Target, a glycosyltransferase family 2 protein from Lactobacillaceae: MKRISIITPLYNGSKFVKSTIENAKKLNFNVKKYGYEVELVCVNDKPGDILNFKMPHEIIFKLIENHHNLGIQQSRVNGLKESTGDYIIFLDQDDELIVDNYISQLNKIKSADIVVGNLYIDFNNKKKKVFRNRKAMVDAIKEKTLLEYVNMITSPGQCLIRRNIIPVDWINSIMKINGADDLLLWLLLYDKGARFAVNEEIVYYHKTTFLGNLSSNSQAMFSSEKELIQILEKIGYPSEKIDILQETFILNHNLKLYDLWNLRLTIIRKIFYSIKFRLINKF

Starting minibinder, 66 residues: MISEEEFMRKLRRFMELAEKLPFNLDKVEQNYDEKIYKEVKKDFAELSKLFAQIEKYMDEKARLKQ

In silico complex, binder last:
């Protein structure tokens, strides 16, 4: 029996934990006939928050209590360390696995180390498929795209990952500022030679509500990206790729730093293609 | 070919759109708004035209330096 570990960080998780458990139970029921079983590892990242739920007996269930608010990457790592499955899903507390389609991820992972599936987002009060087609997904998730243009992988939950490919450097390099911790994982997977596969089927529903100031959001992400650069330098990631990333982050967040008189064609191309990828590959 | 003055005007407009487009794309990607999406498509069409003109000018300038 192959085991799938769902790892779900919780913060103020009382209103999500019941639905997360039901989502995991439904997945377990659907994949059992194919020789899979589900483990759900929830990680409560709010000390003292008492979660109200009925213990599920249909699945392997673990609840880990963090001693302090440790952040999402550390919570995912803590859950990973307590998990036992051969395959990993990082499911966010407010998101949903599309259970009826999920066998498609399991079929694709047989010849890959990580499968990036398609997903829904909330869109004009309805669900909208994010990637247009398979070609759009292939182009969007390439290492070149991640380094030079933009991170198109919307949520780690759209990925099914073999346990044995998850890099020790990601486990040991915990980001304090949330945002770029996902990108760190993708970059280190590529650096380790992981085989990425694309699954056109919709396997995930990323349910987010946007609240807040866009300049605030941009500054928070840029701060996270600066921390990512520091981590990559510390662990000995290739310096030429670090230089590419740093340029990409600056271009994506602060074009005002660039003087028109010093613009090279390579910079203009990066600007154009980062926008083009976002527009052409989605919707 | 276009003059250097015209090139710099196109480049300035390109950079203005390059700043505006990611902002509006962030809005659409988080919660679709048809008006913003139409504006994004219109602005991207202009950006694409400017990019082609800028790229041609800079490629020609680089070739003449050889």
């Amino acid at each position: 029996m192959k085991r799938i570990s769902i790892i779900t960080p919780l913060y103020n998780g009382s209103k999500f934990v019941k639905s997360t458990i039901e989502n995991a139970k439904k997945l377990n029921f659907n994949v059992k006939k194919y020789g899979y079983e589900v483990e759900l590892v929830c990680v409560n990242d709010k000390p003292g928050d008492i979660l109200n739920f009925k213990m599920p007996h249909e699945i392997i269930f673990k609840l880990i209590e963090n001693h302090h608010n440790l952040g999402i990457q550390q919570s995912r790592v803590n859950g990973l360390k307590e998990s036992t499955g051969d395959y990993i899903i990082f499911l966010d507390q407010d998101d949903e696995l599309i259970v009826d389609n999920y066998i498609s991820q399991l079929n694709k992972i047989k010849s890959a180390d990580i499968v990036v599936g398609n997903l829904y987002i909330d869109f004009n009060n309805k669900k909208k498929k994010v990637f247009r087609n398979r070609k759009a997904m292939v182009d969007a998730i390439k290492e070149k795209t991640l380094l030079e243009y933009v991170n198109m992988i919307t949520s780690p939950g759209q990925c099914l990952i073999r346990r044995n490919i998850i890099p020790v450097d990601w486990i040991n390099s915990i980001m304090k500022i949330n945002g770029a911790d996902d990108l760190l994982l993708w970059l280190l997977l590529y650096d380790k030679g992981a085989r990425f596969a694309v699954n056109e089927e919709i396997v995930y529903y990323h349910k987010t509500t946007f609240l807040g100031n866009l300049s605030s959001n941009s500054q928070a992400m840029f701060s996270s990206e600066k921390e990512l650069i520091q981590i990559l330098e510390k662990i000995g990631y290739p310096s030429e790729k670090i230089d590419i990333l740093q340029e990409t982050f600056i271009l994506n967040h602060n074009l005002k730093l660039y003087d028109l008189w010093n613009l090279r064609l390579t910079i203009i191309r990066k600007i154009f293609y980062s926008i083009k990828f976002r527009l052409i590959n989605k919707f | 070919m276009i003059s250097e003055e015209e090139f710099m005007r196109k480049l300035r407009r390109f950079m203005e759109l390059a700043e505006k487009l990611p902002f509006n794309l962030d809005k659409v990607e988080q919660n679709y708004d048809e008006k913003i999406y139409k504006e994004v498509k219109k602005d991207f069409a202009e950006l694409s035209k400017l990019f082609a003109q800028i790229e041609k000018y800079m490629d020609e300038k680089a070739r003449l330096k050889q």

The site centred on a largely hydrophobic target helix, from Leu265 to Ile280, and its flanking loops. The binder's two helices lay against it, and their connecting loop reached target Phe123. Below, residues numbered up to 66 are the binder's, and higher numbers are the target's. All structures and outcomes were computed predictions, not laboratory measurements.

The first design combined F23I and V28W. Phe23 had no stable target contact, and Val28 grazed Phe123. Against the target, the variant was predicted to perform on par with the starting binder, which remained the parent. Trp28 lay against Phe123 and Phe283 without evident benefit, and Ile23 found no steady partner.

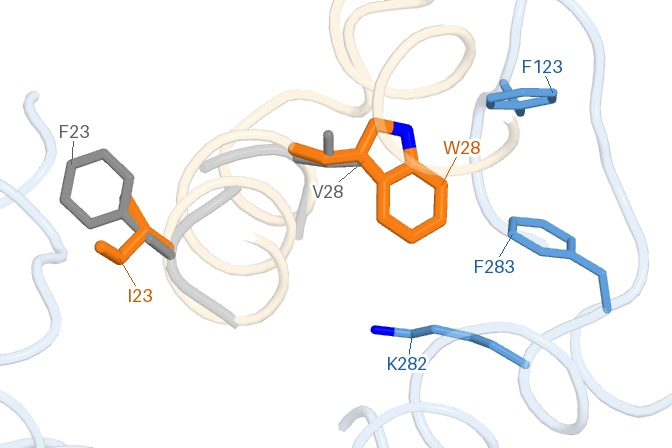
V28W and F23I near target Phe123 and Phe283, with the old binder laid onto the new pose (old side chains gray, new orange, target residues blue). Throughout, dashed lines are the polar contacts of just the one model drawn; the text follows the consensus of the predictions, so the two can differ.

L25I and L47F changed one leucine touching Arg278 and another touching Phe272 and Ile275. The predicted outcome for target engagement was an improvement, and this design became the parent. Ile25 met Leu279 and Phe283, while Phe47 kept the leucine's partners. Better hydrophobic packing at either position could explain the gain.

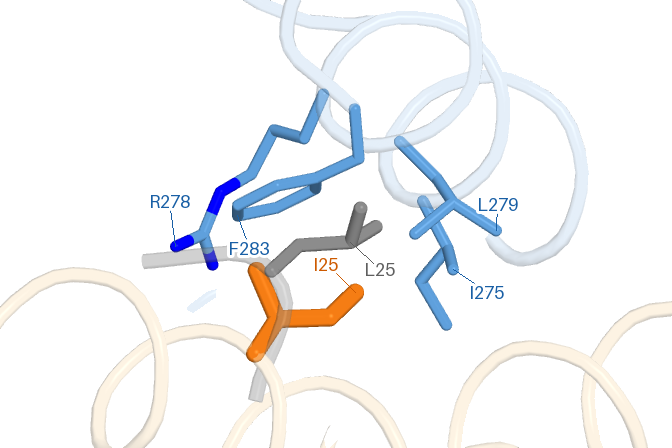
L25I among target Ile275, Arg278, Leu279 and Phe283.

A18W and F51L came next. Ala18 brushed Leu255, Ile271 and Ile275, while Phe51 rested against Ile268, Arg269, Phe272 and Tyr273. The variant was predicted to bind far less tightly than the parent. No reliable pose emerged; tryptophan may have been too bulky, or leucine too small to replace the ring.

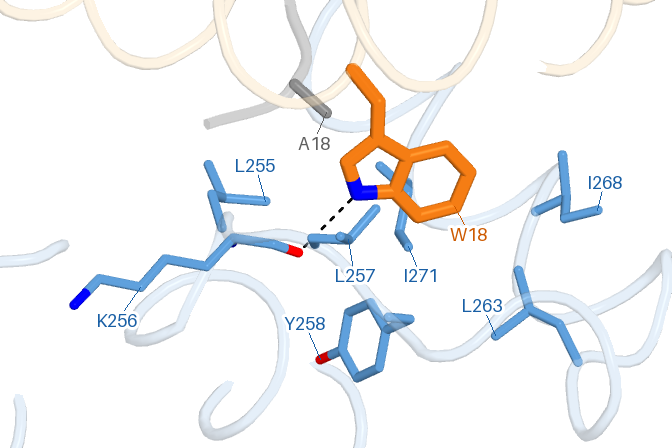
A18W near target Leu255, Leu263 and Ile271.

F47I and F51D replaced two rings that shared target Phe272. Modelled binding suffered badly. The binder could not be placed with confidence, but burying aspartate's charge among hydrophobic side chains would plausibly be costly.

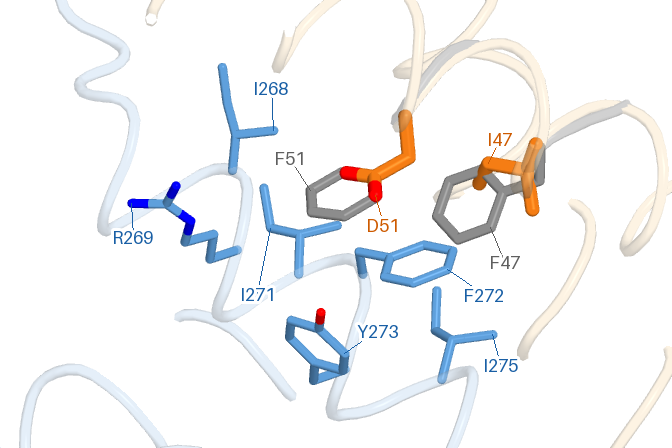
F51D and F47I laid onto the parent's pose, beside target Ile268, Phe272 and Ile275.

L11V shortened a residue touching Leu260, Leu263 and Ile268, and F44Y added a hydroxyl to a ring touching Phe272, Ile275, Lys276 and Leu279. The pair was expected to weaken binding. Val11 only skimmed the two leucines and Tyr44 lost Ile275, so either mutation may have loosened the packing.

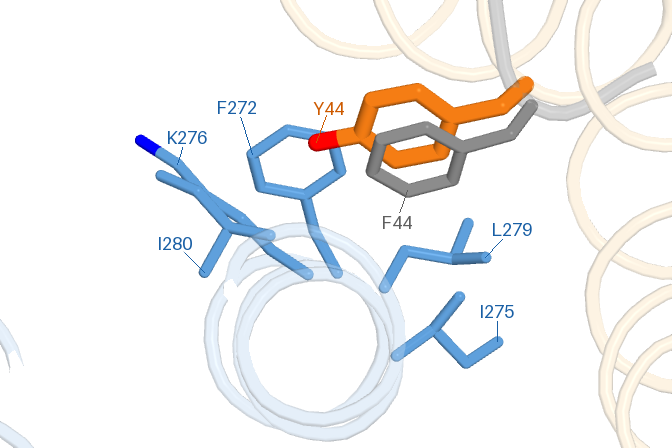
F44Y with target Phe272, Ile275, Lys276 and Leu279.

A18I enlarged the alanine near Ile271, while F51Q put an amide in place of the ring beside Phe272 and Tyr273. In the prediction, the variant performed far worse than the parent. Without a dependable pose, crowding at 18 could not be separated from lost hydrophobic contact at 51.

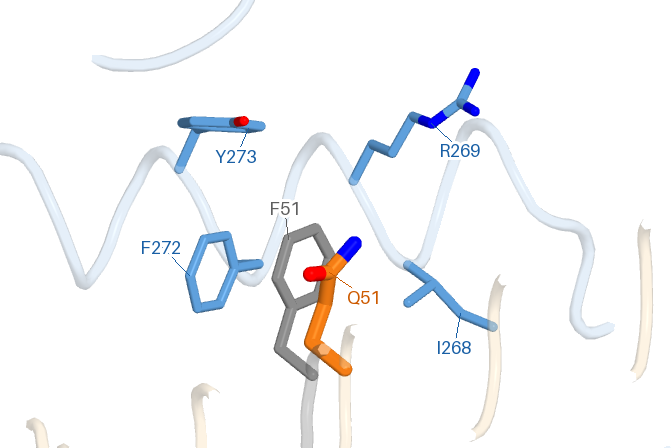
F51Q with target Ile268, Arg269, Phe272 and Tyr273.

P22T, K27L, V40A and K41E were made together. Pro22 had contacted Ile275 and Val40 had contacted Leu279; Lys41 grazed Phe283, and Lys27 had no steady partner. The computed outcome was a large improvement, making this design the parent. Leu27 reached Leu214, Glu41 formed a salt bridge with Arg132, Ala40 retained Leu279, and Thr22 made only light contacts. The added hydrophobic contact and charge pair probably helped, although no mutation was tested alone.

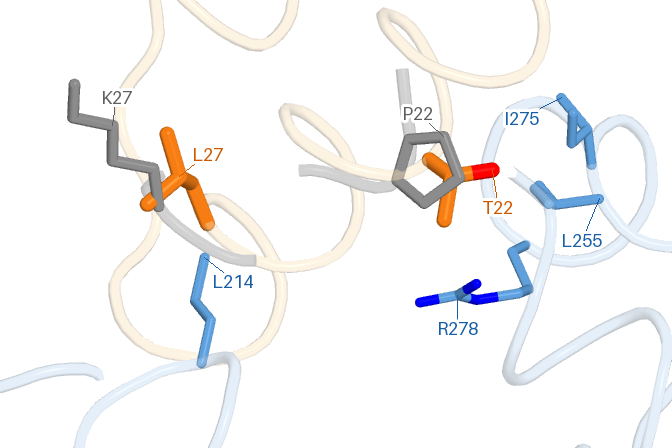
P22T and K27L near target Leu214, Leu255, Ile275 and Arg278.

I25L and F47L restored two starting leucines. In the parent, Ile25 touched Ile275, Arg278 and Leu279, and Phe47 touched Phe272 and Ile275. This design was predicted to bind much less tightly. Leu47 kept its partners, but Leu25 lost Ile275, and binder Tyr37 lost hydrogen bonds to Arg132 and the Lys282 backbone. Ile25 and Phe47 together may have helped seat the binder.

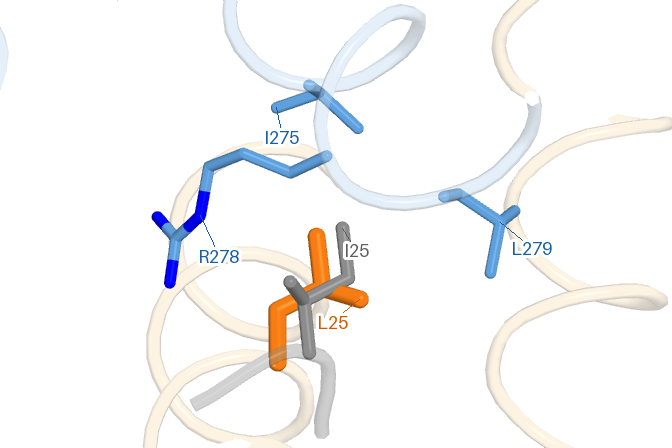
I25L beside target Ile275, Arg278 and Leu279.

Another design carried A18S, E29Q, F51S and D59N. Glu29 had paired with Arg278 and Lys282, and Phe51 had covered the patch around Phe272; Ala18 and Asp59 touched the target only lightly. Predicted binding suffered greatly. Gln29 traded its salt bridges for contact with Phe123 and Phe283, and Ser51 retained only Phe272. Lost charge and lost aromatic surface were both plausible causes.

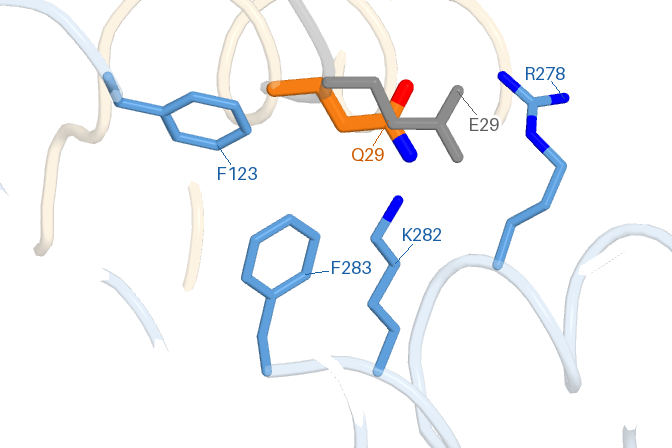
E29Q among target Phe123, Arg278, Lys282 and Phe283.

F14M and A18G altered a ring lying against Ile268, Ile271 and Phe272, and the alanine one turn away that brushed Ile271. The expectation was much weaker binding. Met14 held only Ile268, and Gly18 also lost Ile271. This probably left hydrophobic surface uncovered, and glycine may have destabilized the binder helix.

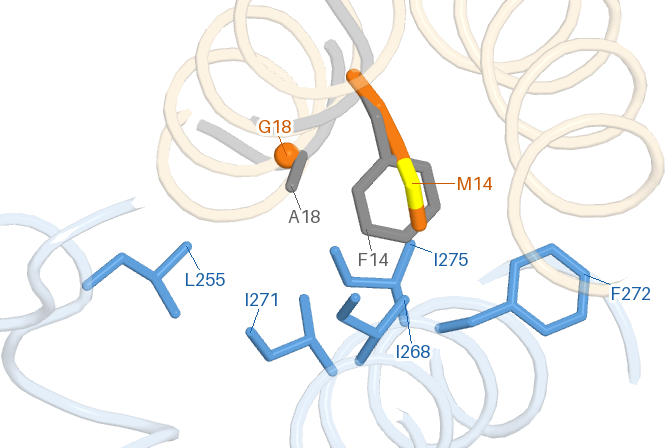
F14M and A18G facing target Ile268, Ile271, Phe272 and Ile275.

L21I, D26N, M58R and D59L followed. Leu21 had touched Ile275, Asp26 had touched Leu214 and paired with Arg278, Met58 had rested on Arg264, Leu265 and Ile268, and Asp59 had skimmed Leu265 and Arg269. As modelled, the variant fared far worse than the parent. Asn26 kept just a hydrogen bond to Arg278, while Arg58 paired with Glu247 but sat near Arg269. The pose shifted, with binder Arg12 and Met15 losing Leu260, perhaps partly through that charge repulsion.

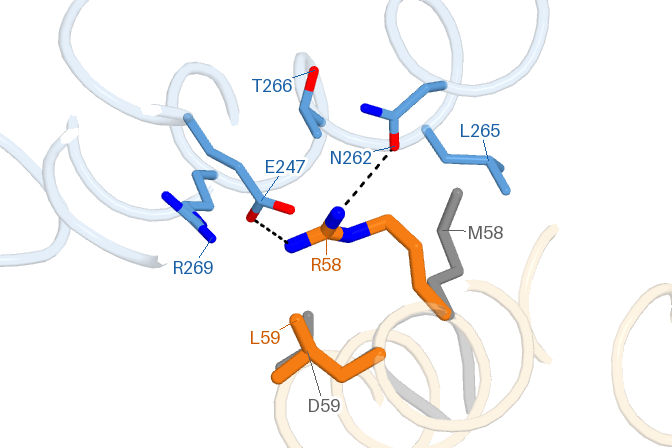
M58R and D59L near target Glu247, Leu265 and Arg269, with the old binder laid onto the new pose.

T22R, I25L, A40V and M58F were combined. Thr22 had grazed Leu255, Ile275 and Arg278, Ile25 and Ala40 had shared Leu279, and Met58 had sat by Leu265. The computed outcome was essentially no change, so the parent stayed. Arg22 hydrogen-bonded to the backbone of Leu251 and Asn252, and Phe58 kept Leu265 and Ile268, but Leu25 and Val40 lost Leu279. Gains and losses may have cancelled.

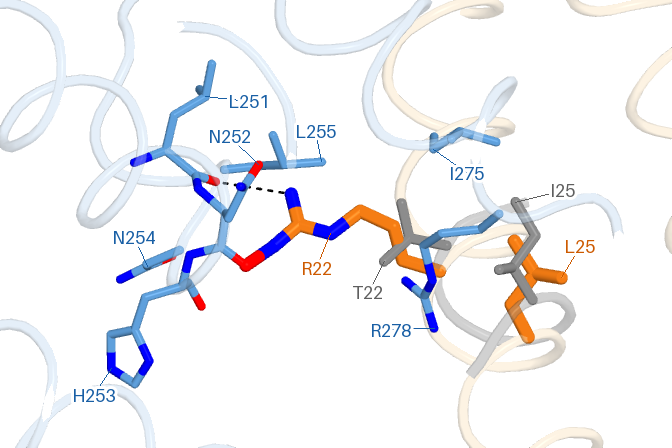
T22R and I25L with target Leu251, Asn252, Ile275 and Arg278.

I25L and A40V were then made on their own, at the same two positions contacting Leu279. The variant was predicted to bind far less tightly than the parent. Leu25 retained only Arg278, and Val40 scarcely reached Leu279, suggesting a poorer fit. By comparison, T22R, M58F or both had apparently compensated in the preceding design.

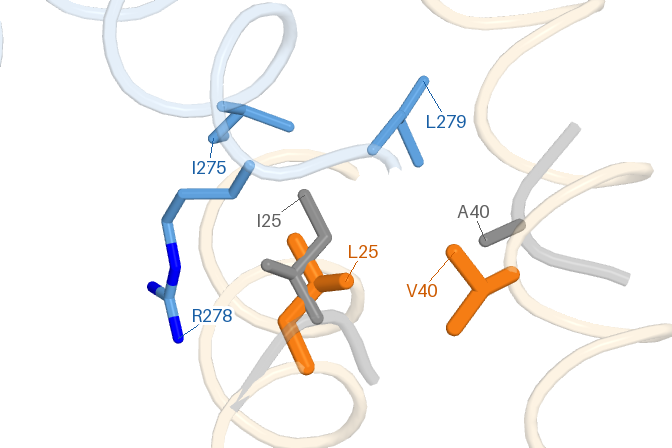
I25L and A40V beside target Ile275, Arg278 and Leu279.

Y32W changed a loop residue that touched Phe123, Lys128 and Phe283, and F44K changed a ring set among Phe272, Ile275, Lys276, Leu279 and Ile280. Computed binding suffered severely. No trustworthy pose remained, though a lysine in that hydrophobic patch, beside Lys276, was a likely liability.

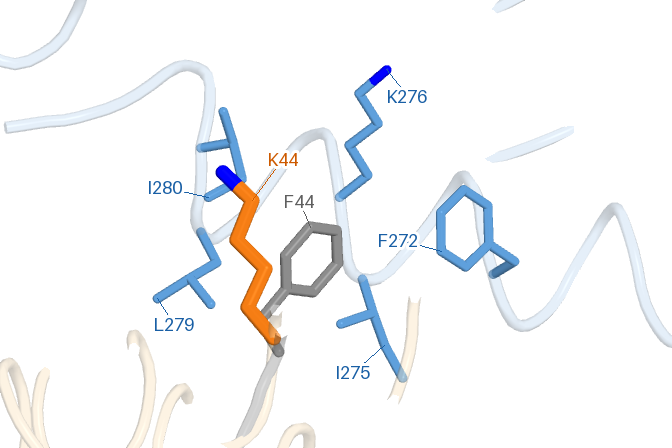
F44K laid onto the parent's pose, among target Phe272, Lys276 and Leu279.

R12P and E55D replaced an arginine lying on Leu260 and a glutamate that touched Leu265 and paired with Arg269. They were expected to weaken binding greatly. Asp55 kept the salt bridge but lost the packing, and Pro12 met Leu260 and Trp261. Binder Leu11 and Phe14 both lost hydrophobic partners, possibly because proline distorted their helix.

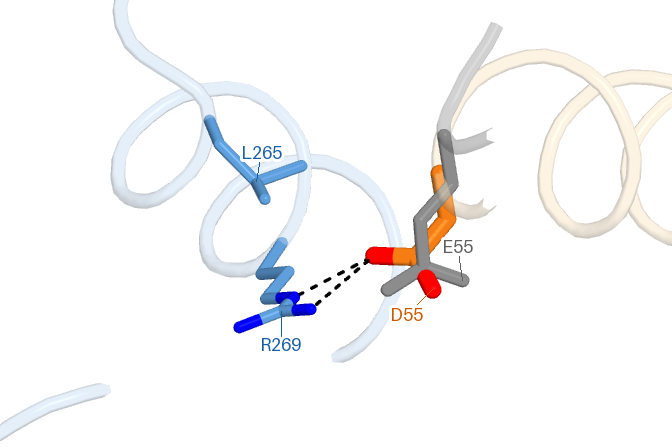
E55D next to target Leu265 and Arg269.

M15S, T22L, E29Y and I54F made up another design. Met15 had contacted Leu260, Leu263 and Ile271, Thr22 had brushed Leu255 and Ile275, Glu29 had paired with Arg278 and Lys282, and Ile54 had touched Ile268. The variant was predicted to perform worse than the parent. Leu22 settled against Leu255 and Ile275, but Ser15 and Phe54 made only glancing contacts, and Tyr29 exchanged the salt bridges for a hydrogen bond to the Arg278 backbone. The losses seemingly outweighed the new packing.

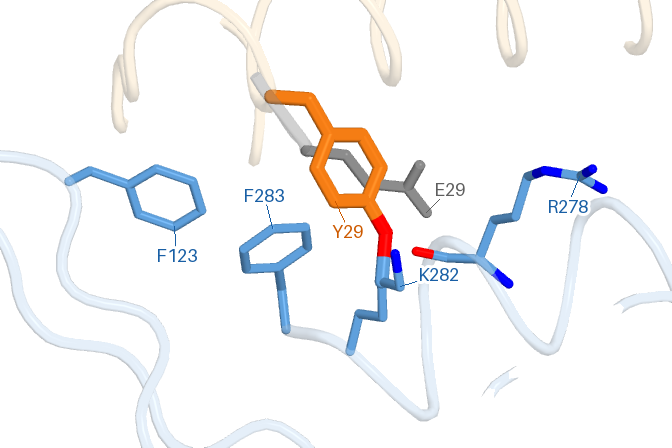
E29Y among target Phe123, Arg278, Lys282 and Phe283.

The best design overall, predicted to bind far better than the start, carried P22T, L25I, K27L, V40A, K41E and L47F: MISEEEFMRKLRRFMELAEKLTFNIDLVEQNYDEKIYKEAEKDFAEFSKLFAQIEKYMDEKARLKQ

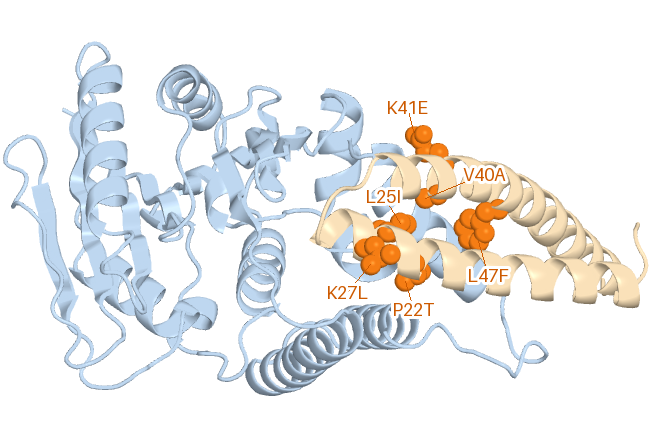
The final complex, with the target pale blue, the binder pale orange and side chains that differ from the start as orange spheres.

The predictions favored a continuous hydrophobic face over target Ile268, Ile271, Phe272, Ile275 and Leu279. Phenylalanines at binder positions 14, 44, 47 and 51 surrounded Phe272, while Leu11, Met15, Ile54 and Met58 extended the nonpolar surface toward Leu260 and Leu265. Near Leu279, β-branched Ile25 with small Ala40 was the favored pairing, and Leu27 added contact with Leu214. Around this core, acidic side chains at 26, 29, 41 and 55 complemented target Arg278, Lys282, Arg132 and Arg269.

The predictions disfavored designs that shrank the core side chains or made them polar, removed the acids at 26 or 29, placed positive charge near Arg269 or Lys276, or introduced proline at 12. Every design replacing Ala18 also fared badly, but each lost a core phenylalanine too. Because mutations always came in groups, these preferences for single positions remain inferences.